A minibinder for an X2-like carbohydrate binding domain

The binder covers a largely polar surface of the X2-like carbohydrate binding domain-containing protein from Niameybacter massiliensis, made up of a loop, a short helix and the residues just beyond it. The starting design is a 79-residue minibinder that lays two helices against this surface. All structures here are computational predictions, and each outcome comes from scoring the modelled interface, not from measurement.

Target sequence: MDNTVIPTIQATFTRNAPEDVAFTVDQKDGAKLKTINVNGKKINKTGNYVTSEESVKFESTYLETLESGHNMIEFVMDDGSKSNVEITIKE

Starting design: SISMYNAKLAEIDVIKQALVRERKRLMRIVSRLYPNDPKTRLKKLQYVQAFFEPLISVAEAPEEEVEAKKAAALKALSQ

Folding the sequences together gives this model.
Amino acid sequence: MDNTVIPTIQATFTRNAPEDVAFTVDQKDGAKLKTINVNGKKINKTGNYVTSEESVKFESTYLETLESGHNMIEFVMDDGSKSNVEITIKE
Amino acid sequence: SISMYNAKLAEIDVIKQALVRERKRLMRIVSRLYPNDPKTRLKKLQYVQAFFEPLISVAEAPEEEVEAKKAAALKALSQ
């Protein structure tokens, strides 16, 4: 409930200035992150993203492997709830 | 014992870190080789990512899933 009403959470990754990209994902007293799906495919954690109690940060080296344009990210929590954000990869 | 369990956890972590470090090293090489060909650069970066992902998946797996993950990784790498 706490993050589903903010419908246009978007970020940009620029290939010529690559930086890690972080999103708020609240895990402290609620559901914990179980799975991240990128464009419908589950990704491994190690080397691709780092989690904390309140955020998920995608490594820039992982982001460099994504196609240009819109990429959809789904956070699946251990209670079954889901939220979506978008990363747009620019040249 | 607890100390042998902790030693196994440290060894697994070293393997994971080595895989990630090598992947990053190869990605930097690709970026230097193709500075003016972004389409080829992306394809090569995706190849490097795909090469390491099954290996990292095995290193992340709980002990009871390791053999299944190893079989899947071997199949993926032979493609």
């Amino acid at each position: 409930m706490d993050n589903t009403v903010i419908p246009t959470i978007q970020a940009t990754f620029t290939r010529n200035a690559p930086e890690d990209v972080a999103f708020t994902v609240d895990q402290k007293d609620g559901a914990k992150l179980k799975t991240i799906n990128v464009n419908g495919k589950k990704i491994n954690k190690t080397g691709n993203y780092v989690t904390s109690e309140e955020s998920v940060k995608f490594e820039s080296t992982y982001l460099e492997t994504l196609e240009s344009g819109h990429n959809m990210i789904e956070f699946v929590m251990d209670d079954g709830s889901k939220s979506n954000v978008e990363i747009t990869i620019k040249e | 014992s607890i100390s042998m369990y902790n030693a196994k956890l440290a060894e697994i972590d070293v393997i994971k870190q080595a895989l990630v470090r090598e992947r990053k090293r190869l990605m930097r090489i690709v970026s230097r080789l193709y500075p003016n060909d972004p389409k080829t650069r992306l394809k090569k970066l995706q190849y490097v990512q795909a090469f390491f992902e099954p290996l990292i998946s095995v290193a992340e797996a709980p002990e009871e899933e390791v053999e299944a993950k190893k079989a899947a990784a071997l199949k993926a790498l032979s493609q």

The target's loop presents Asn44 to Asn48, and its short helix presents Thr61, Glu64 and Thr65, with Glu67 following. Each mutant is made from, and compared with, the best design so far, called the template. All edits are in the binder.

(1) Leu42Ile is far inferior to the starting template by the score. Leu42, in the binder's second helix, rests against the target's Thr65 and Glu67, whereas the isoleucine mutant cannot be placed on the target with confidence. Isoleucine is equally large but branches nearer the backbone, which suggests that shape matters here as well as hydrophobicity.

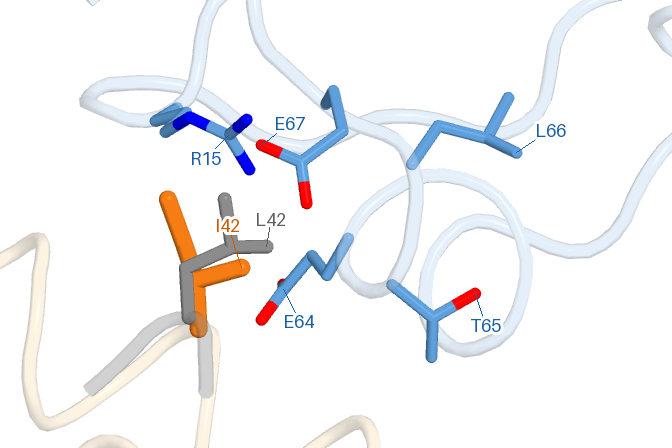
Leu42Ile near target Arg15, Thr65 and Glu67, with the old side chain in gray, the new one in orange and target residues in blue. These views use one predicted model apiece and draw its polar contacts as dashes; the text follows the consensus of the predictions, so the two can differ.

(2) Arg23Met gives a markedly inferior score. From the first helix, Arg23 hydrogen-bonds to the target's Gly47 backbone and to Asn48. Methionine has no donor group to replace the arginine's and makes no lasting contact. Binder Gln49 also trades its bond to target Asn48 for one to Thr65, and binder Lys24 gains a salt bridge with target Glu59. These gains apparently do not offset the weaker hold on the loop.

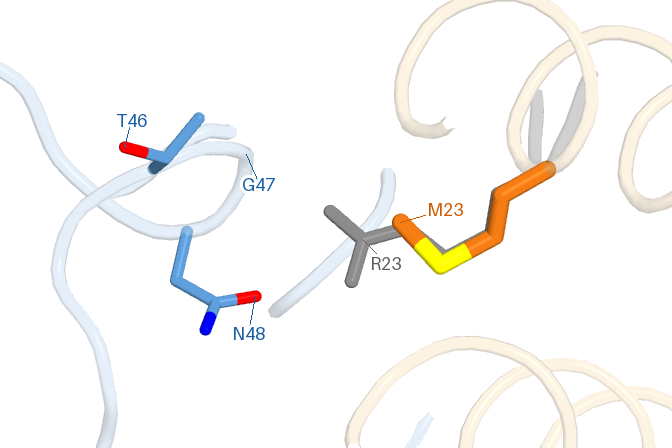
Arg23Met beside target Thr46, Gly47 and Asn48.

(3) With Leu42Ala, the mutant is much inferior to the template. The leucine's contacts with target Thr65 and Glu67 give way to a complex with no reliable arrangement. A methyl group is probably too short to reach this patch.

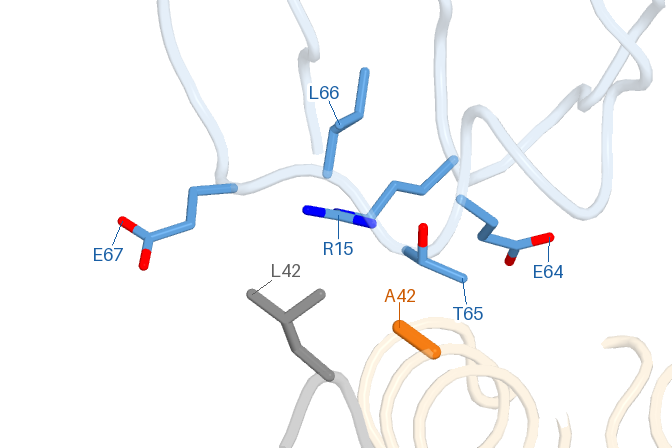
Leu42Ala with target Arg15, Thr65 and Glu67.

(4) Met27Lys is superior by the score and becomes the template. Met27, in the first helix, only leans on target Thr61, while lysine hydrogen-bonds to that residue's backbone. A long side chain ending in a donor plausibly suits this polar edge better than a nonpolar one. Elsewhere, binder Lys24 forms a salt bridge with target Glu59, Leu42 reaches target Arg15, and Glu60 settles against target Asn44.

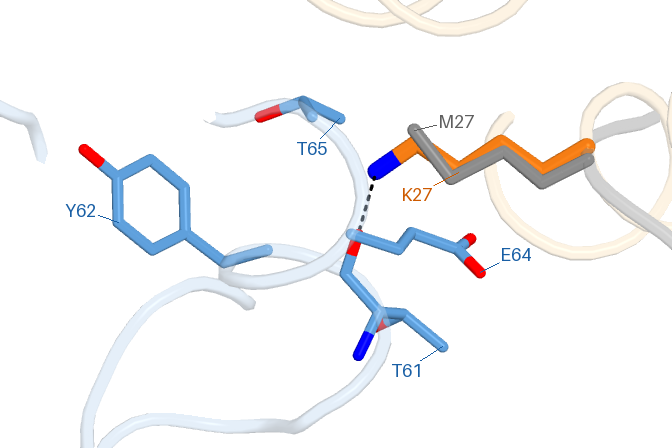
Met27Lys next to target Thr61, Tyr62, Glu64 and Thr65.

(5) Phe51Tyr also earns a superior score, and the edit joins Lys27 in the template. Neither ring at this second-helix position stays in touch with the target. Binder Lys16 gains a hydrogen bond to target Thr46, while binder Glu60 loses its bond to the target's Lys45 backbone and its packing against Thr46. This mixed exchange does not explain the improvement, and any effect of the added hydroxyl is presumably indirect.

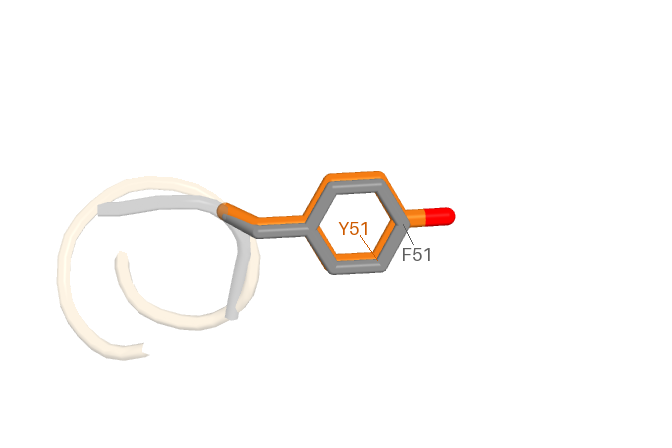
Phe51Tyr, with no target residue close enough to draw.

(6) Lys44Gly leaves the mutant far inferior by the score. Binder Lys44 has no persistent target contact, yet the glycine version yields no dependable model of the complex. Glycine favors helices poorly and may loosen the second helix between the interface residues Leu42 and Gln46.

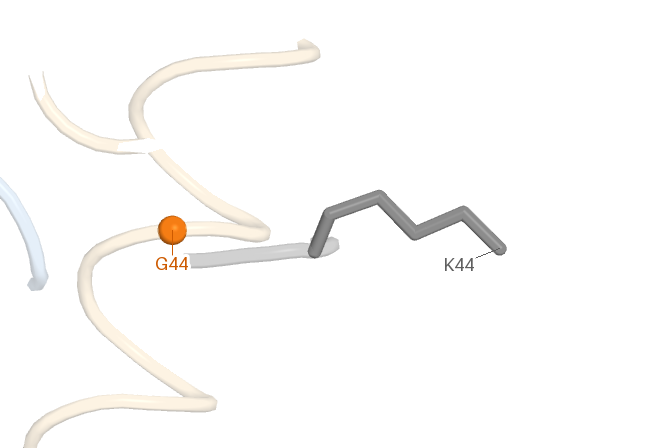
Lys44Gly, laid onto the earlier design's pose, with no target residue within drawing range.

(7) Combining Lys44Gly with Leu55Ile is again greatly inferior to the template. A complex is modelled this time, with neither second-helix position steadily touching the target before or after. Binder Lys16 loses its bond to target Thr46 and Ile56 leaves target Asn44, although Arg23 bonds to the Thr46 backbone and Glu60 rests on Thr46. The glycine is the likelier cause, since it is damaging alone.

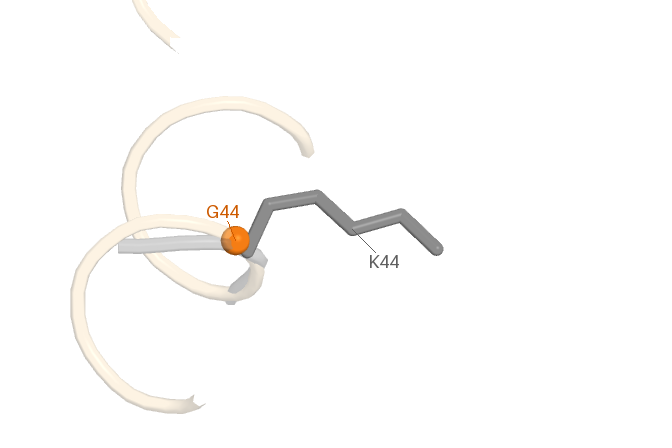
Lys44Gly, with no target residue near enough to show.

(8) For Leu42Phe, the score is sharply inferior. In the current template, Leu42 lies against target Arg15 and Thr65, but with phenylalanine the binder's placement is uncertain. A rigid ring may fit this site badly, so extra nonpolar bulk seems no substitute for leucine's shape.

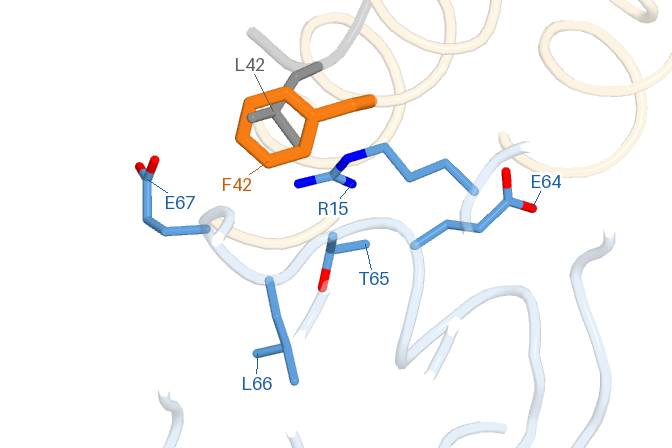
Leu42Phe facing target Arg15, Thr65 and Glu67.

(9) Glu65Ala is about level with the template by the score and is not carried forward. Neither the binder's glutamate nor the alanine engages the target consistently, and no contact changes elsewhere. The charge at this second-helix position appears dispensable.

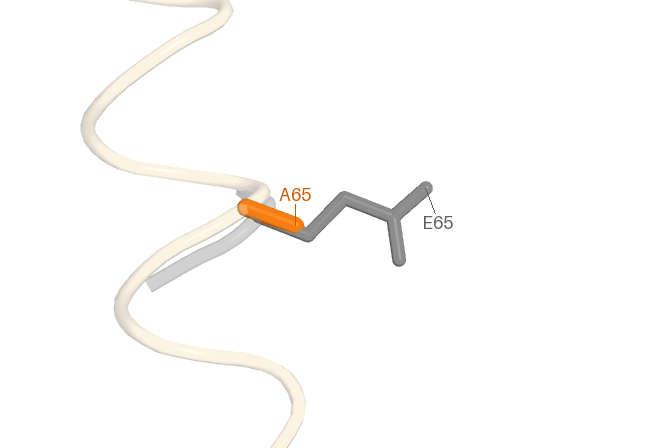
Leaving out the target, which has no residue close enough to draw, this view shows Glu65Ala.

(10) Leu42Tyr together with Gln46Arg produces a far inferior score. Tyrosine keeps the leucine's contact with target Arg15 but not that with Thr65. Binder Gln46 hydrogen-bonds to the target's Thr65 backbone and to Glu67, whereas arginine merely lies against those residues and brings a positive charge near target Arg15. Binder Gln49 gains contact with target Tyr62. Lost bonds and charge repulsion could both contribute, but the effects of the two edits cannot be separated.

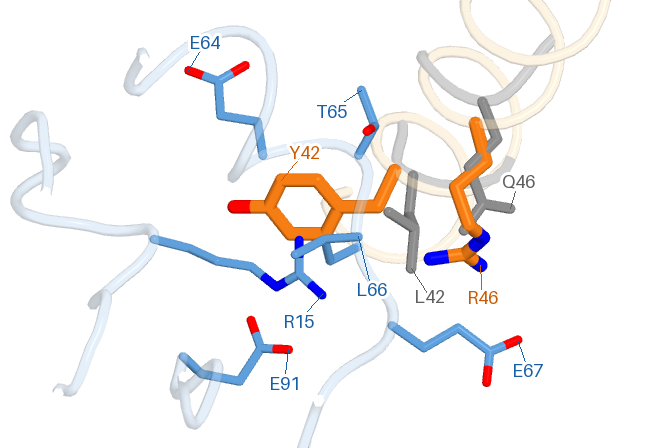
Leu42Tyr and Gln46Arg among target Arg15, Glu64, Thr65 and Glu67.

(11) Leu42Arg is inferior by a wide margin. A leucine nestled against target Arg15 and Thr65 is replaced by a long cation, and no trustworthy binding arrangement emerges. Repulsion from Arg15 may add to the problem, but neutral replacements also fare badly, so loss of the leucine's fit is the more general inference.

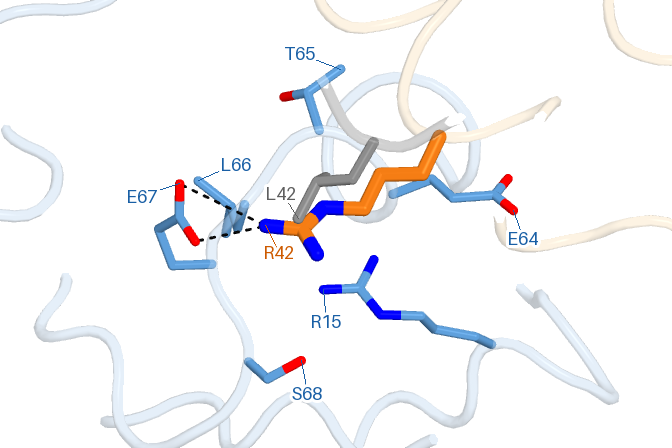
Leu42Arg near target Arg15, Thr65, Glu67 and Ser68.

(12) The score of Glu53Lys is far inferior to the template's. Glu53, in the second helix, hydrogen-bonds to target Asn44 and Asn48, and also meets Asn44 through packing and a backbone bond. The lysine mutant has no well-defined position on the target. Reversing the charge removes a hydrogen-bond acceptor and probably sets up repulsion with the nearby target Lys41.

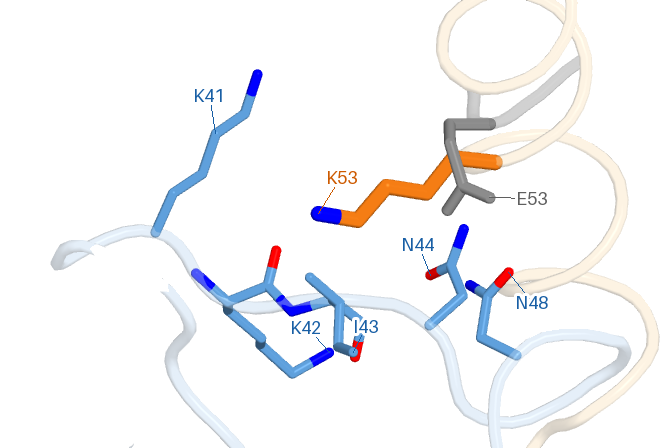
Glu53Lys, laid onto the earlier design's pose, with target Lys41, Asn44 and Asn48.

(13) Glu60Asp proves much inferior by the score. Glu60, further along the second helix, rests on target Asn44 and hydrogen-bonds to both the side chain and backbone of Thr46. Aspartate keeps only the side-chain bond. Binder Lys16 loses its bond to Thr46 and Ile56 its contact with Asn44, while Arg23 gains a bond to the Thr46 backbone. The charge is unchanged, so the shorter reach is the likely explanation.

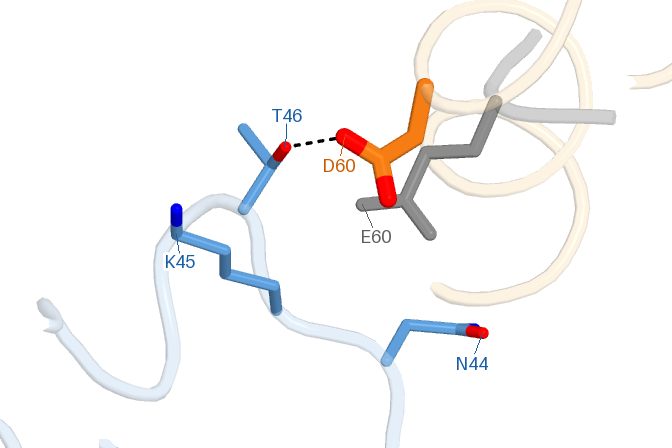
Glu60Asp beside target Asn44, Lys45 and Thr46.

(14) Val20Ile paired with Arg23Gln is heavily inferior to the template. Val20, in the first helix, covers target Thr46 and Gly47, and Arg23 bonds to the Gly47 backbone and Asn48. The mutant cannot be confidently positioned. Glutamine may be too short to replace arginine, in keeping with the poor result for methionine, though crowding by isoleucine cannot be excluded.

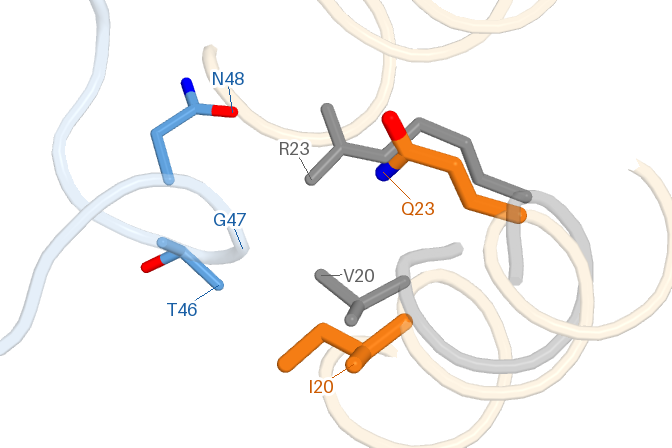
Val20Ile and Arg23Gln opposite target Thr46, Gly47 and Asn48.

(15) Leu55Ile with Pro62Ala is superior by the score, and both edits enter the template. Neither second-helix position maintains target contact before or after, but the neighboring interface rearranges. Binder Glu53 exchanges its hydrogen bonds to target Asn44 for a salt bridge with target Lys41, Ser57 bonds to Asn44, and Ile56 gains contact with Thr46. Binder Lys16 loses its bond to Thr46. The edits may subtly reposition the helix along the loop, although neither can be credited alone.

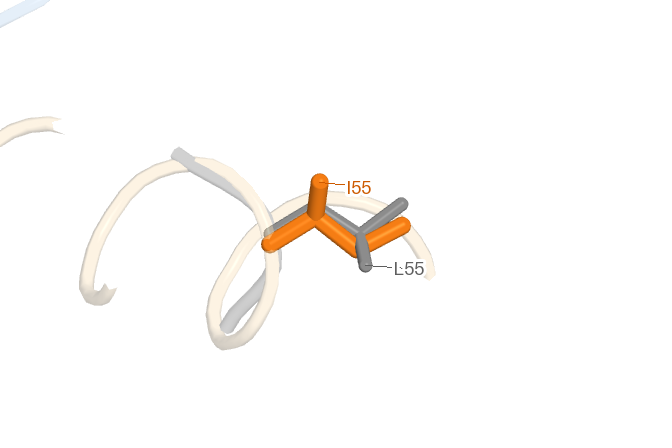
Leu55Ile, with no target residue close enough to appear.

(16) Ser57Gln with Glu60Leu scores as far inferior. Binder Ser57 hydrogen-bonds to target Asn44, which glutamine only grazes. Leucine retains Glu60's packing on Asn44 but cannot reproduce its bonds to Asn44, Thr46 and the backbone of Lys45 and Thr46. Binder Glu53 returns from target Lys41 to Asn44, Ile56 loses contact with Asn44, and Arg23 gains a bond to the Thr46 backbone. Removing polar partners from the loop probably explains the decline, though neither edit is isolated.

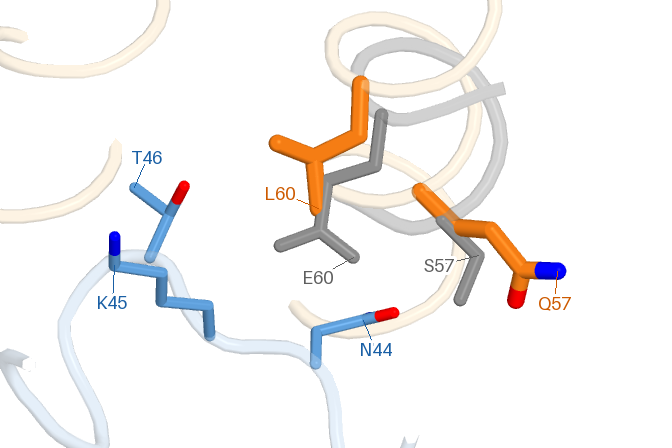
Glu60Leu and Ser57Gln against target Asn44, Lys45 and Thr46.

The best design is mutant 15, which carries Met27Lys, Phe51Tyr, Leu55Ile and Pro62Ala. It is far superior to the starting design by the score, and its interface is predicted with confidence.

Final design: SISMYNAKLAEIDVIKQALVRERKRLKRIVSRLYPNDPKTRLKKLQYVQAYFEPIISVAEAAEEEVEAKKAAALKALSQ

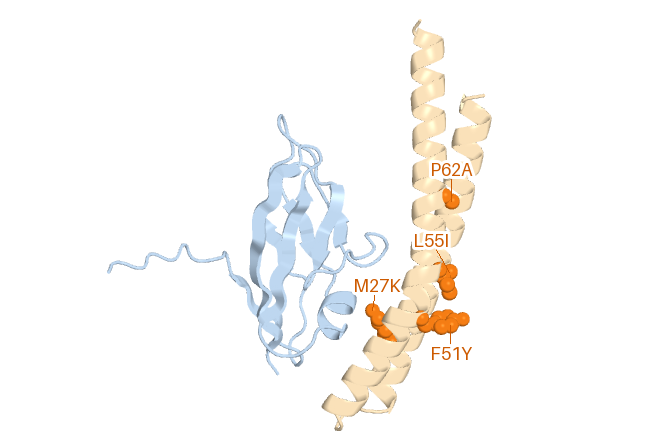
The final complex, with the target in pale blue, the binder in pale orange and side chains that differ from the start as orange spheres.

Along the target's loop, the predictions favor polar side chains with sufficient reach: binder Arg23 toward Gly47 and Asn48, Glu53 toward Lys41, and Glu60 toward Asn44, Lys45 and Thr46. Binder Ser57 and Gln49 add hydrogen bonds, and Lys16, Val20 and Ile56 supply packing, though none of these is edited alone. Around the target's short helix, the models favor Lys27 bonding to the Thr61 backbone and leucine specifically at position 42, against Arg15, Thr65 and Glu67. They also keep binder Gln46 as a neutral hydrogen-bonding partner for Thr65 and Glu67.

The predictions disfavor changing the shape of binder Leu42, replacing Arg23 with a nonpolar residue, reversing the charge of Glu53, shortening Glu60 and placing glycine at position 44. Residues away from the target also matter, with Tyr51 and the pair Ile55 and Ala62 favored despite having no steady contact with it.